User: How can an antibody grip a surface where charged side chains lie among exposed hydrophobic ones? Covering the greasy parts risks stripping water from the charges beside them. The target is UPF0102 protein DAI18_08140, from Pseudomonadota.

Target sequence: MNDAGRLAEDRALVLLRAAGLKPVARNWRGGGGELDLVMTEGDTLVFVEVRARKSLSFGGAAASLSRSKRERLRRAAEAFLLTWPGPVPACRFDAVCFDGDADPAWLKQIDL

Starting antibody Fv: VH: QITLKESGPTLVKPTQTLTLTCTVSGFQDSSSTDHWIRQPPGKALEWLGVIYGKGLKFYNAAFMSRLTITKDNSKNQVVLTMNNMDPVDTATYYCAREEDDSDFIEYWGQGTLVTVSS VL: DIQMTQSPSSLSASVGDRVTITCKASQDLGHWLAWYQQKPGKAPKLLIYDASNRATGVPDRFSGSGYGTDFTFTISSLQPEDIATYFCQQDFNVYTTFGQGTKLEIK

Folding the sequences together gives this model.
Amino acid sequence: MNDAGRLAEDRALVLLRAAGLKPVARNWRGGGGELDLVMTEGDTLVFVEVRARKSLSFGGAAASLSRSKRERLRRAAEAFLLTWPGPVPACRFDAVCFDGDADPAWLKQIDL
Amino acid sequence: QITLKESGPTLVKPTQTLTLTCTVSGFQDSSSTDHWIRQPPGKALEWLGVIYGKGLKFYNAAFMSRLTITKDNSKNQVVLTMNNMDPVDTATYYCAREEDDSDFIEYWGQGTLVTVSS
Amino acid sequence: DIQMTQSPSSLSASVGDRVTITCKASQDLGHWLAWYQQKPGKAPKLLIYDASNRATGVPDRFSGSGYGTDFTFTISSLQPEDIATYFCQQDFNVYTTFGQGTKLEIK
């Protein structure tokens, strides 16, 4: 991961924590993919994809990801959940998108 | 006002399984977040794990292979199970609850000393 | 694991003294740090949450400050009933951790 990507993840982490989400894991690898951030919002696990550019349009975040990337995200989340000590919790995928110095876009509940 | 009370055995033998029950009385919110924390005599607090209102849970990695936390909202109970007890597990065990509007632990049970010896 | 290191491990002070205890985190916590008081044989009691907010019923002599990795807890004028062990706790992530504690005694 390059420095720009690490900085974007740091900014996303701060933004999400300030919104009340709690960090669970960062840069988690498994299932042939990587989860940038894993957070909780109450009883819900939130898998967060951090993007350093606005390659995703509002309302179309999952549709703009390649099929290969979406599948890797799904497999990584499934692998993470296999480590879960109890019943599989409610889950969702979000994205946080940065475009230079502009305010980030936080897209909730992206479809994969 | 909310009170928490730990109950269960105070003496267990090495290799046995410990089961402690935390009973919560007073005002109860089904979205509560509850913790188990222990303190060996004269030593620091050691967090064991947390369970959320609908059963989402996280454990301290050092204990997760032998630790289970469950919650029964209908009985207002949170249960700790710890397998393969060892004398180093001798400690006072606390259940605790977060304050509703913050993520910080405000309500603590009185604690129960569990001694592990032959 | 976020490690929490308190300084000093113990201290002795006189009634009326200003007492300062520090807590250092191995990672940036923002404000999400708490301070607890534990008297012998008792459960911990929350004193300070979110680094600087006093919990309900906590006397004004107790205060906290800090952001990120360095946090300070202060008793402005030590009272005899303040004999206790004081702990910091990070609440930044779901895997909360406690400092090793600072034992406070009255001279």

Advisor: It has to balance packing against the needs of those charges. Every structure here is computed, and every outcome comes from comparing predicted interfaces, with nothing measured. H: and L: mark the binder's heavy and light chains, each numbered sequentially; residues without a prefix are the target's.

User: H:L56 lies against D43, W84 and P89, and its backbone hydrogen-bonds to D43. Should H:L56Y be considered a downgrade from the starting design?

Advisor: Yes, a large predicted downgrade. The mutant has no reliable pose, so its contacts are unknown. A tyrosine ring may be too bulky for the space leucine occupies.

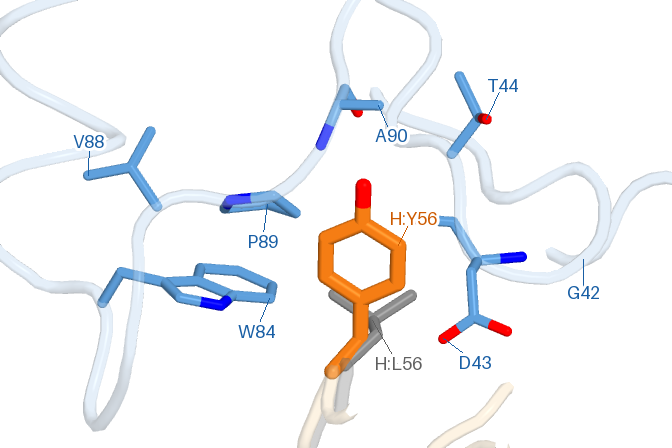
H:L56Y laid onto the earlier pose near D43, W84 and P89, with the old side chain gray, the new one orange and target residues blue. Each close-up shows one of several predicted models, with close polar atoms joined by dashes; the text goes by what most predictions agree on, which may be fewer bonds.

User: H:Y59 rests on P85. Would H:Y59F bind less well than the current lead?

Advisor: No, it is predicted to bind about as well, and the lead stays. Phenylalanine makes no lasting target contact, which suggests that this touch on P85 contributes little.

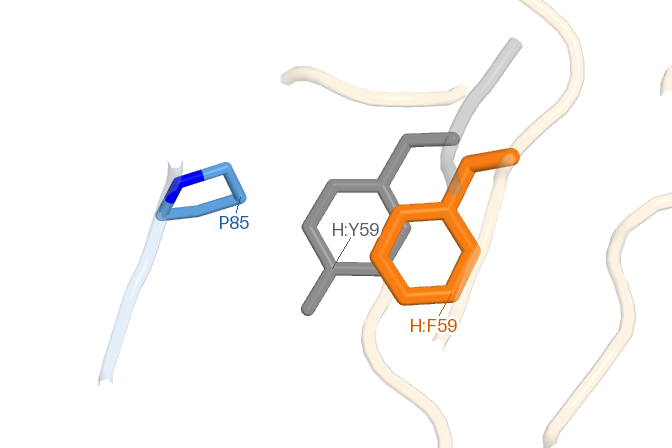
H:Y59F beside P85.

User: Take H:Y59V + L:W32D + L:F92E. H:Y59 touches P85, L:W32 covers R17 and A18, and L:F92 meets L13, R17 and P23, with a backbone hydrogen bond to R17. Is this mutant an improvement?

Advisor: No, a large regression is predicted, with no dependable pose. Trading two aromatic rings for carboxylates probably sacrifices packing that attraction to R17 cannot repay, though no single substitution can be blamed.

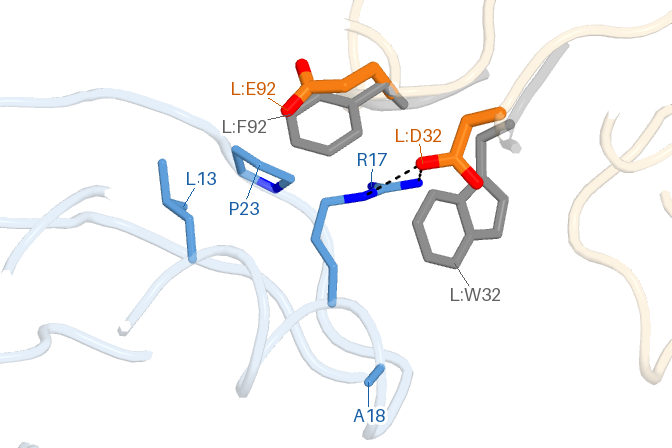
L:F92E and L:W32D with L13, R17, A18 and P23.

User: H:G53, in CDR-H2, only grazes D43. What is the expected effect of H:G53A?

Advisor: It is expected to enhance binding, and this mutant becomes the current lead. The alanine backbone hydrogen-bonds to D43. Since alanine is less flexible than glycine, it may steady the loop against the target.

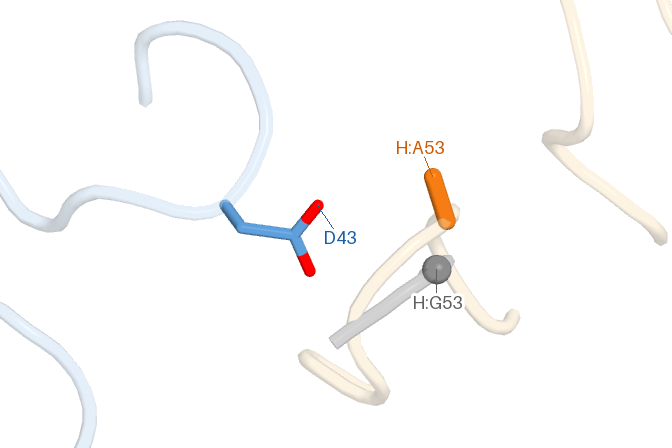
H:G53A beside D43.

User: I'm thinking about L:W32I, in CDR-L1, where tryptophan covers R17 and A18. Worth it?

Advisor: Probably not; binding is predicted to fall sharply. Isoleucine still touches R17, and H:L56 gains contact with T40, but H:D103 and L:D91 lose their salt bridges to R17, and H:D103 leaves K22. The broad ring may hold the arginine where its partners can reach it.

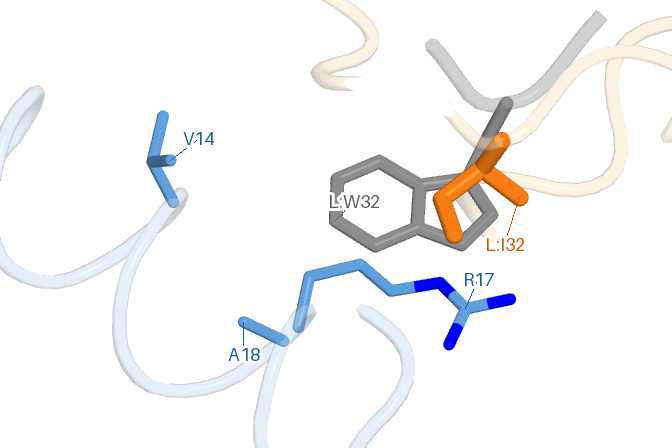
L:W32I with V14, R17 and A18.

User: L:N93, in CDR-L3, sits against P23. Is L:N93L a downgrade from the current lead?

Advisor: Yes, a predicted downgrade. Leucine sits against P23 too, so the contacts do not explain the loss.

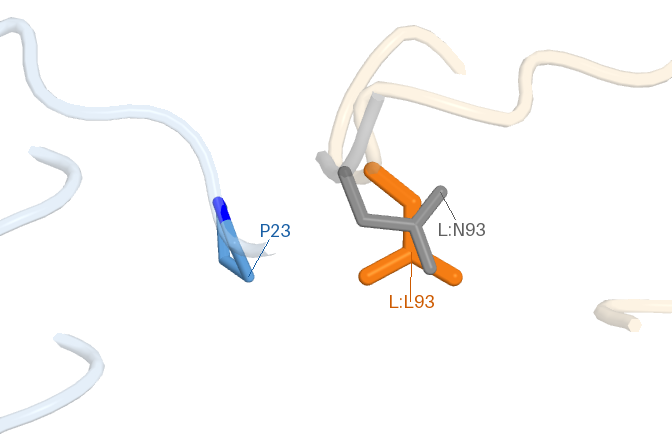
L:N93L beside P23.

User: H:D103, in CDR-H3, forms a salt bridge with R17 and touches K22. Would H:D103W bind less well?

Advisor: Yes, less well in the prediction. Tryptophan gives up both contacts and lies against G20. That packing is probably a poor exchange for a charge pair.

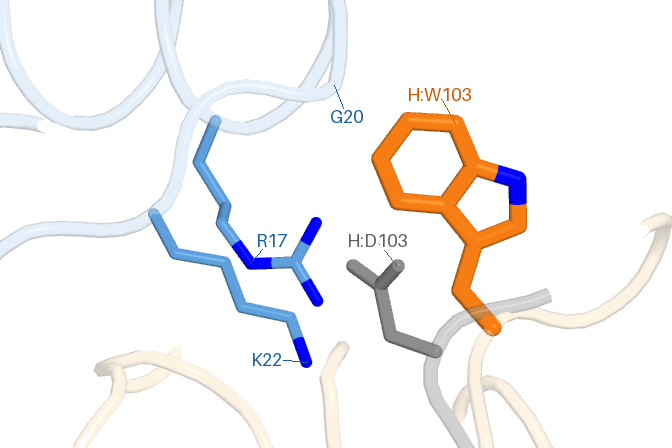
H:D103W with R17, G20 and K22.

User: L:G30, in CDR-L1, has no consistent contact with the target. Does L:G30L improve binding?

Advisor: Yes, an improvement is predicted, and it joins H:G53A in the current lead. Leucine reaches D10 on the target's helix. L:W32 trades A18 for L13 and V14, while L:F92 stops packing against R17 and P23. Fuller coverage of the helix seems to outweigh those losses and the approach of L:D28 to the similarly charged D10.

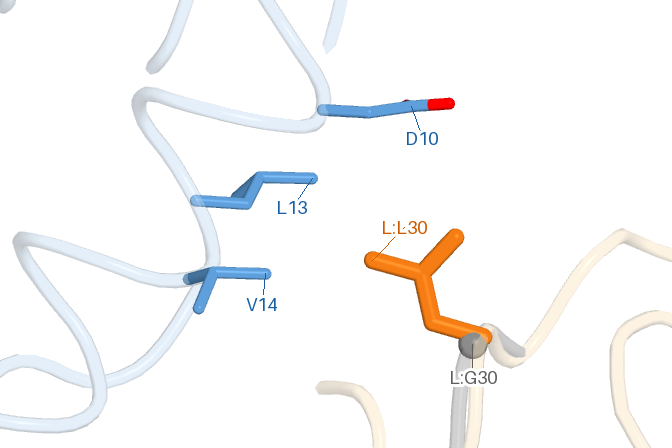
L:G30L near D10, L13 and V14, with the old binder laid onto the new pose.

User: In the current lead, L:Y95 just brushes V24. What effect should I expect from L:Y95T?

Advisor: It is expected to diminish binding greatly. Threonine makes no stable target contact, but losing so light a touch hardly explains the result. The ring might support CDR-L3 or the pairing of the two chains.

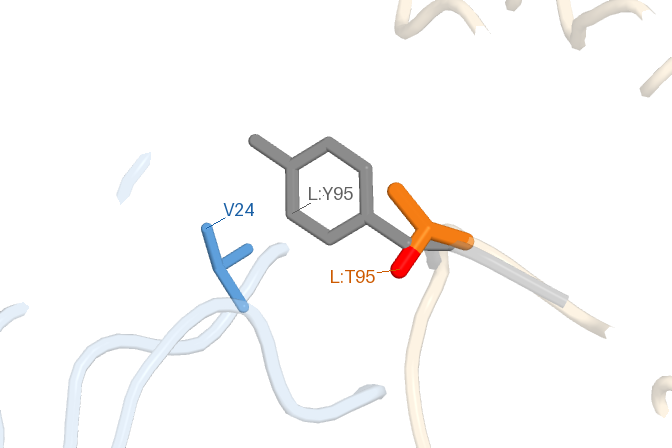
L:Y95T beside V24.

User: I'm considering H:L56I + L:F92T + L:V94Y. H:L56 touches D43, W84 and P89, L:F92 touches L13, and L:V94 touches K22 and V24. Their backbones hydrogen-bond to D43, R17 and P23, respectively. Worth it?

Advisor: Probably not; a steep fall in binding is predicted, and the mutant cannot be placed reliably. Reshaping three contact residues together may spoil the fit, but their effects cannot be separated.

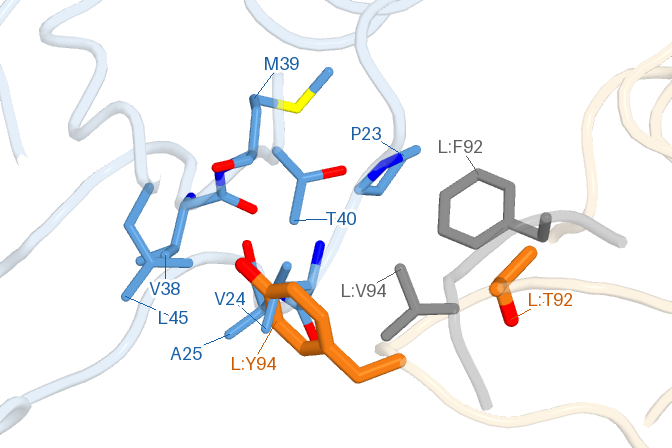
L:V94Y and L:F92T laid onto the earlier pose near P23, V24, A25 and T40.

User: H:A53 now only skims D43, as L:Y95 does V24, while H:L56 keeps its contacts with D43, W84 and P89. Should H:A53N + H:L56K + L:Y95W count as a downgrade?

Advisor: Yes, a large computed downgrade, with no trustworthy pose. Burying a lysine near W84 and P89 could be costly even with D43 close by, and the other two larger side chains could crowd their loops.

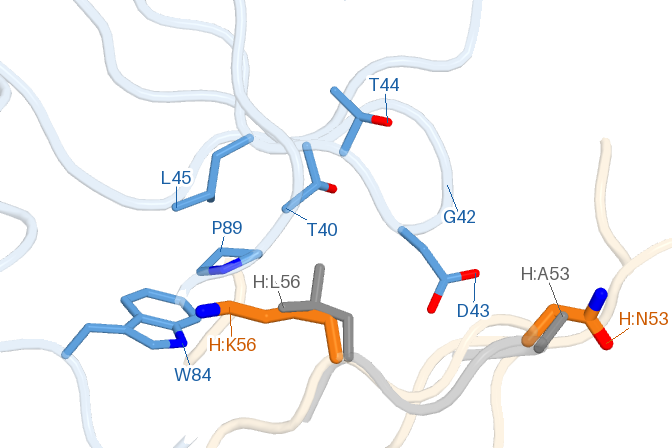
H:L56K and H:A53N laid onto the earlier pose near D43, W84 and P89.

User: H:Y52, in CDR-H2, leans on G42. Would H:Y52N bind less well than the current lead?

Advisor: No, about as well by prediction, so tyrosine stays. Asparagine hydrogen-bonds to the G42 backbone and H:K54 gains contact with G42, while H:K54, H:G55 and H:L56 lose their backbone bonds to D43. The gains and losses plausibly cancel.

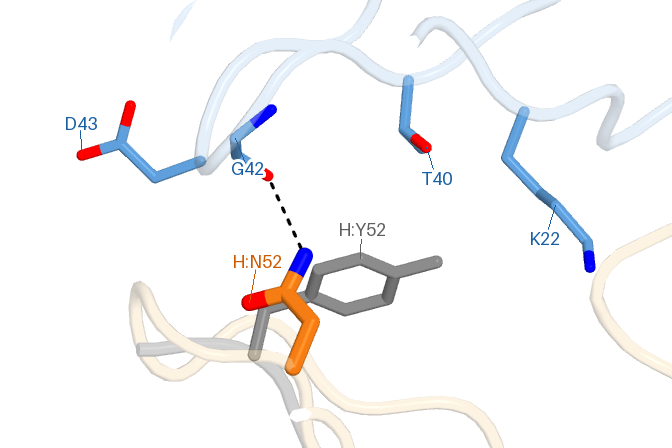
H:Y52N with K22, T40, G42 and D43.

User: H:T33 and L:L29, each in its chain's first CDR, have no regular target contact, and L:N93 touches P23. Does H:T33D + L:L29I + L:N93L represent an improvement?

Advisor: Yes, a predicted improvement, and all three enter the current lead. H:D33 forms a salt bridge with K22, L:I29 stays off the target, and L:L93 still touches P23. H:Y52 gains packing against K22 and a hydrogen bond to T40, while H:K54 and H:G55 let go of D43. The new charge pair is a plausible cause, but no mutant isolates it. L:N93L alone is unfavorable in an earlier lead, so it may simply be carried along.

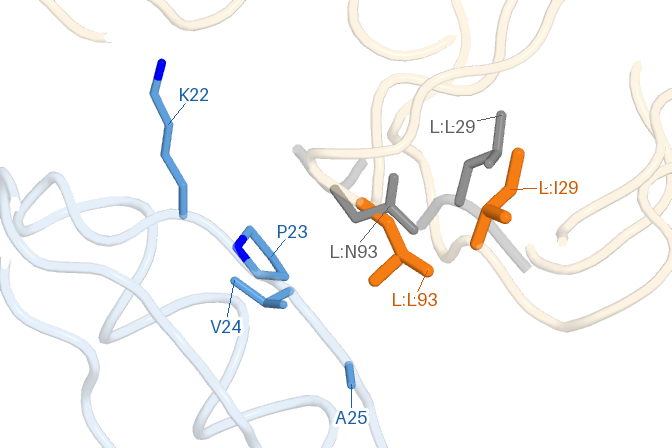
L:N93L and L:L29I with K22, P23, V24 and A25.

User: L:H31 makes no persistent contact, L:W32 covers L13, V14 and R17, and L:F92 touches L13 with its backbone bonded to R17. What is the expected effect of L:H31F + L:W32Y + L:F92Y?

Advisor: Essentially no effect is expected, and the lead is unchanged. L:F31 picks up V14, L:Y32 keeps only R17, and L:Y92 retains both contacts while adding a hydrogen bond to R26. L:D91 loses its salt bridge to R17, and L:V94 loses K22. The rings appear to cover much the same helical surface, shared out differently.

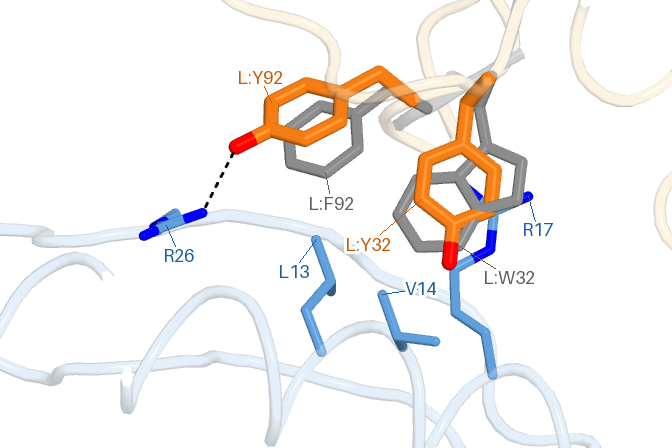
L:F92Y and L:W32Y with L13, V14, R17 and R26.

User: L:V94 nestles against K22 and V24 and shares a main-chain hydrogen bond with P23. Is L:V94W worth it?

Advisor: Probably not; predicted binding drops a long way. Tryptophan keeps the P23 bond and V24 contact but loses K22. H:Y52 also comes away from T40 and G42, while H:K54 meets G42. The large ring probably fits poorly against the strand and shifts the neighboring heavy chain.

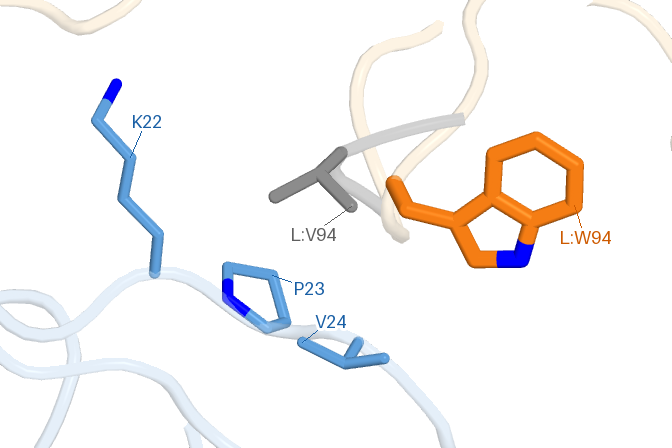
L:V94W with K22, P23 and V24.

User: H:Y52 now touches K22, T40 and G42 and hydrogen-bonds to T40. Would H:Y52P be a downgrade?

Advisor: No, essentially a lateral move in the prediction, and it is not kept. Proline has no sustained target contact. H:L56 moves its backbone bond from D43 to the G42 backbone and reaches L45, L:F92 regains P23, and L:D91 loses its salt bridge to R17. The new contacts may compensate, making the tyrosine less essential than it looks.

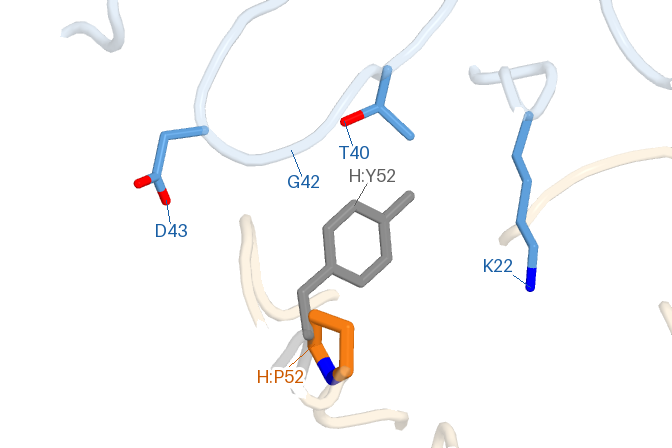
H:Y52P with K22, T40, G42 and D43.

User: Which design comes out best overall?

Advisor: The one carrying H:T33D + H:G53A + L:L29I + L:G30L + L:N93L. It is predicted to bind far better than the start, and its interface is modelled with confidence.

Final sequence: VH: QITLKESGPTLVKPTQTLTLTCTVSGFQDSSSDDHWIRQPPGKALEWLGVIYAKGLKFYNAAFMSRLTITKDNSKNQVVLTMNNMDPVDTATYYCAREEDDSDFIEYWGQGTLVTVSS VL: DIQMTQSPSSLSASVGDRVTITCKASQDILHWLAWYQQKPGKAPKLLIYDASNRATGVPDRFSGSGYGTDFTFTISSLQPEDIATYFCQQDFLVYTTFGQGTKLEIK

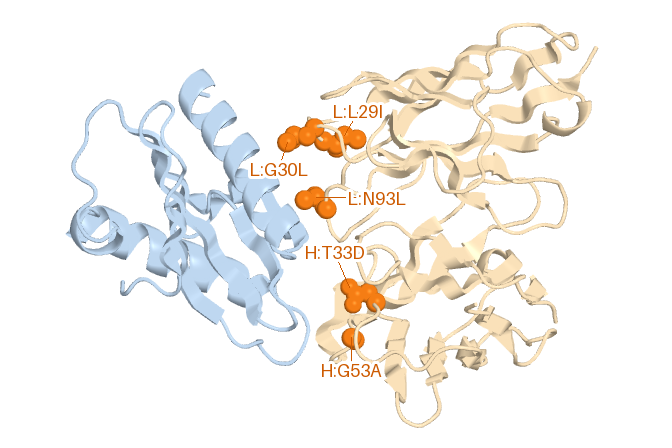
The whole final complex, with the target pale blue, the binder pale orange and side chains that differ from the start as orange spheres.

User: What does this target want from a binder?

Advisor: The predictions favor acidic partners for its positive charges. In the final model, H:D103 and L:D91 pair with R17, H:D33 and H:E98 with K22, and L:D28 with R6. Of these, only H:D103 is tested by a single substitution.

Along the helix, they favor leucine at L:30 against D10, a broad aromatic ring at L:32 over L13, V14 and R17, and probably another ring at L:92 beside L13. On the strand, they favor compact valine at L:94, bonded through its backbone to P23, with tyrosine kept at L:95. Near the D43 loop, they favor alanine at H:53 and leucine at H:56. H:F58, never varied, covers V24, T40 and W84.

H:52 tolerates quite different side chains, and H:59 can spare its hydroxyl. The predictions argue against bulky rings at H:56 or L:94, smaller nonaromatic residues at L:32 or L:95, and trading the H:D103 charge for hydrophobic bulk.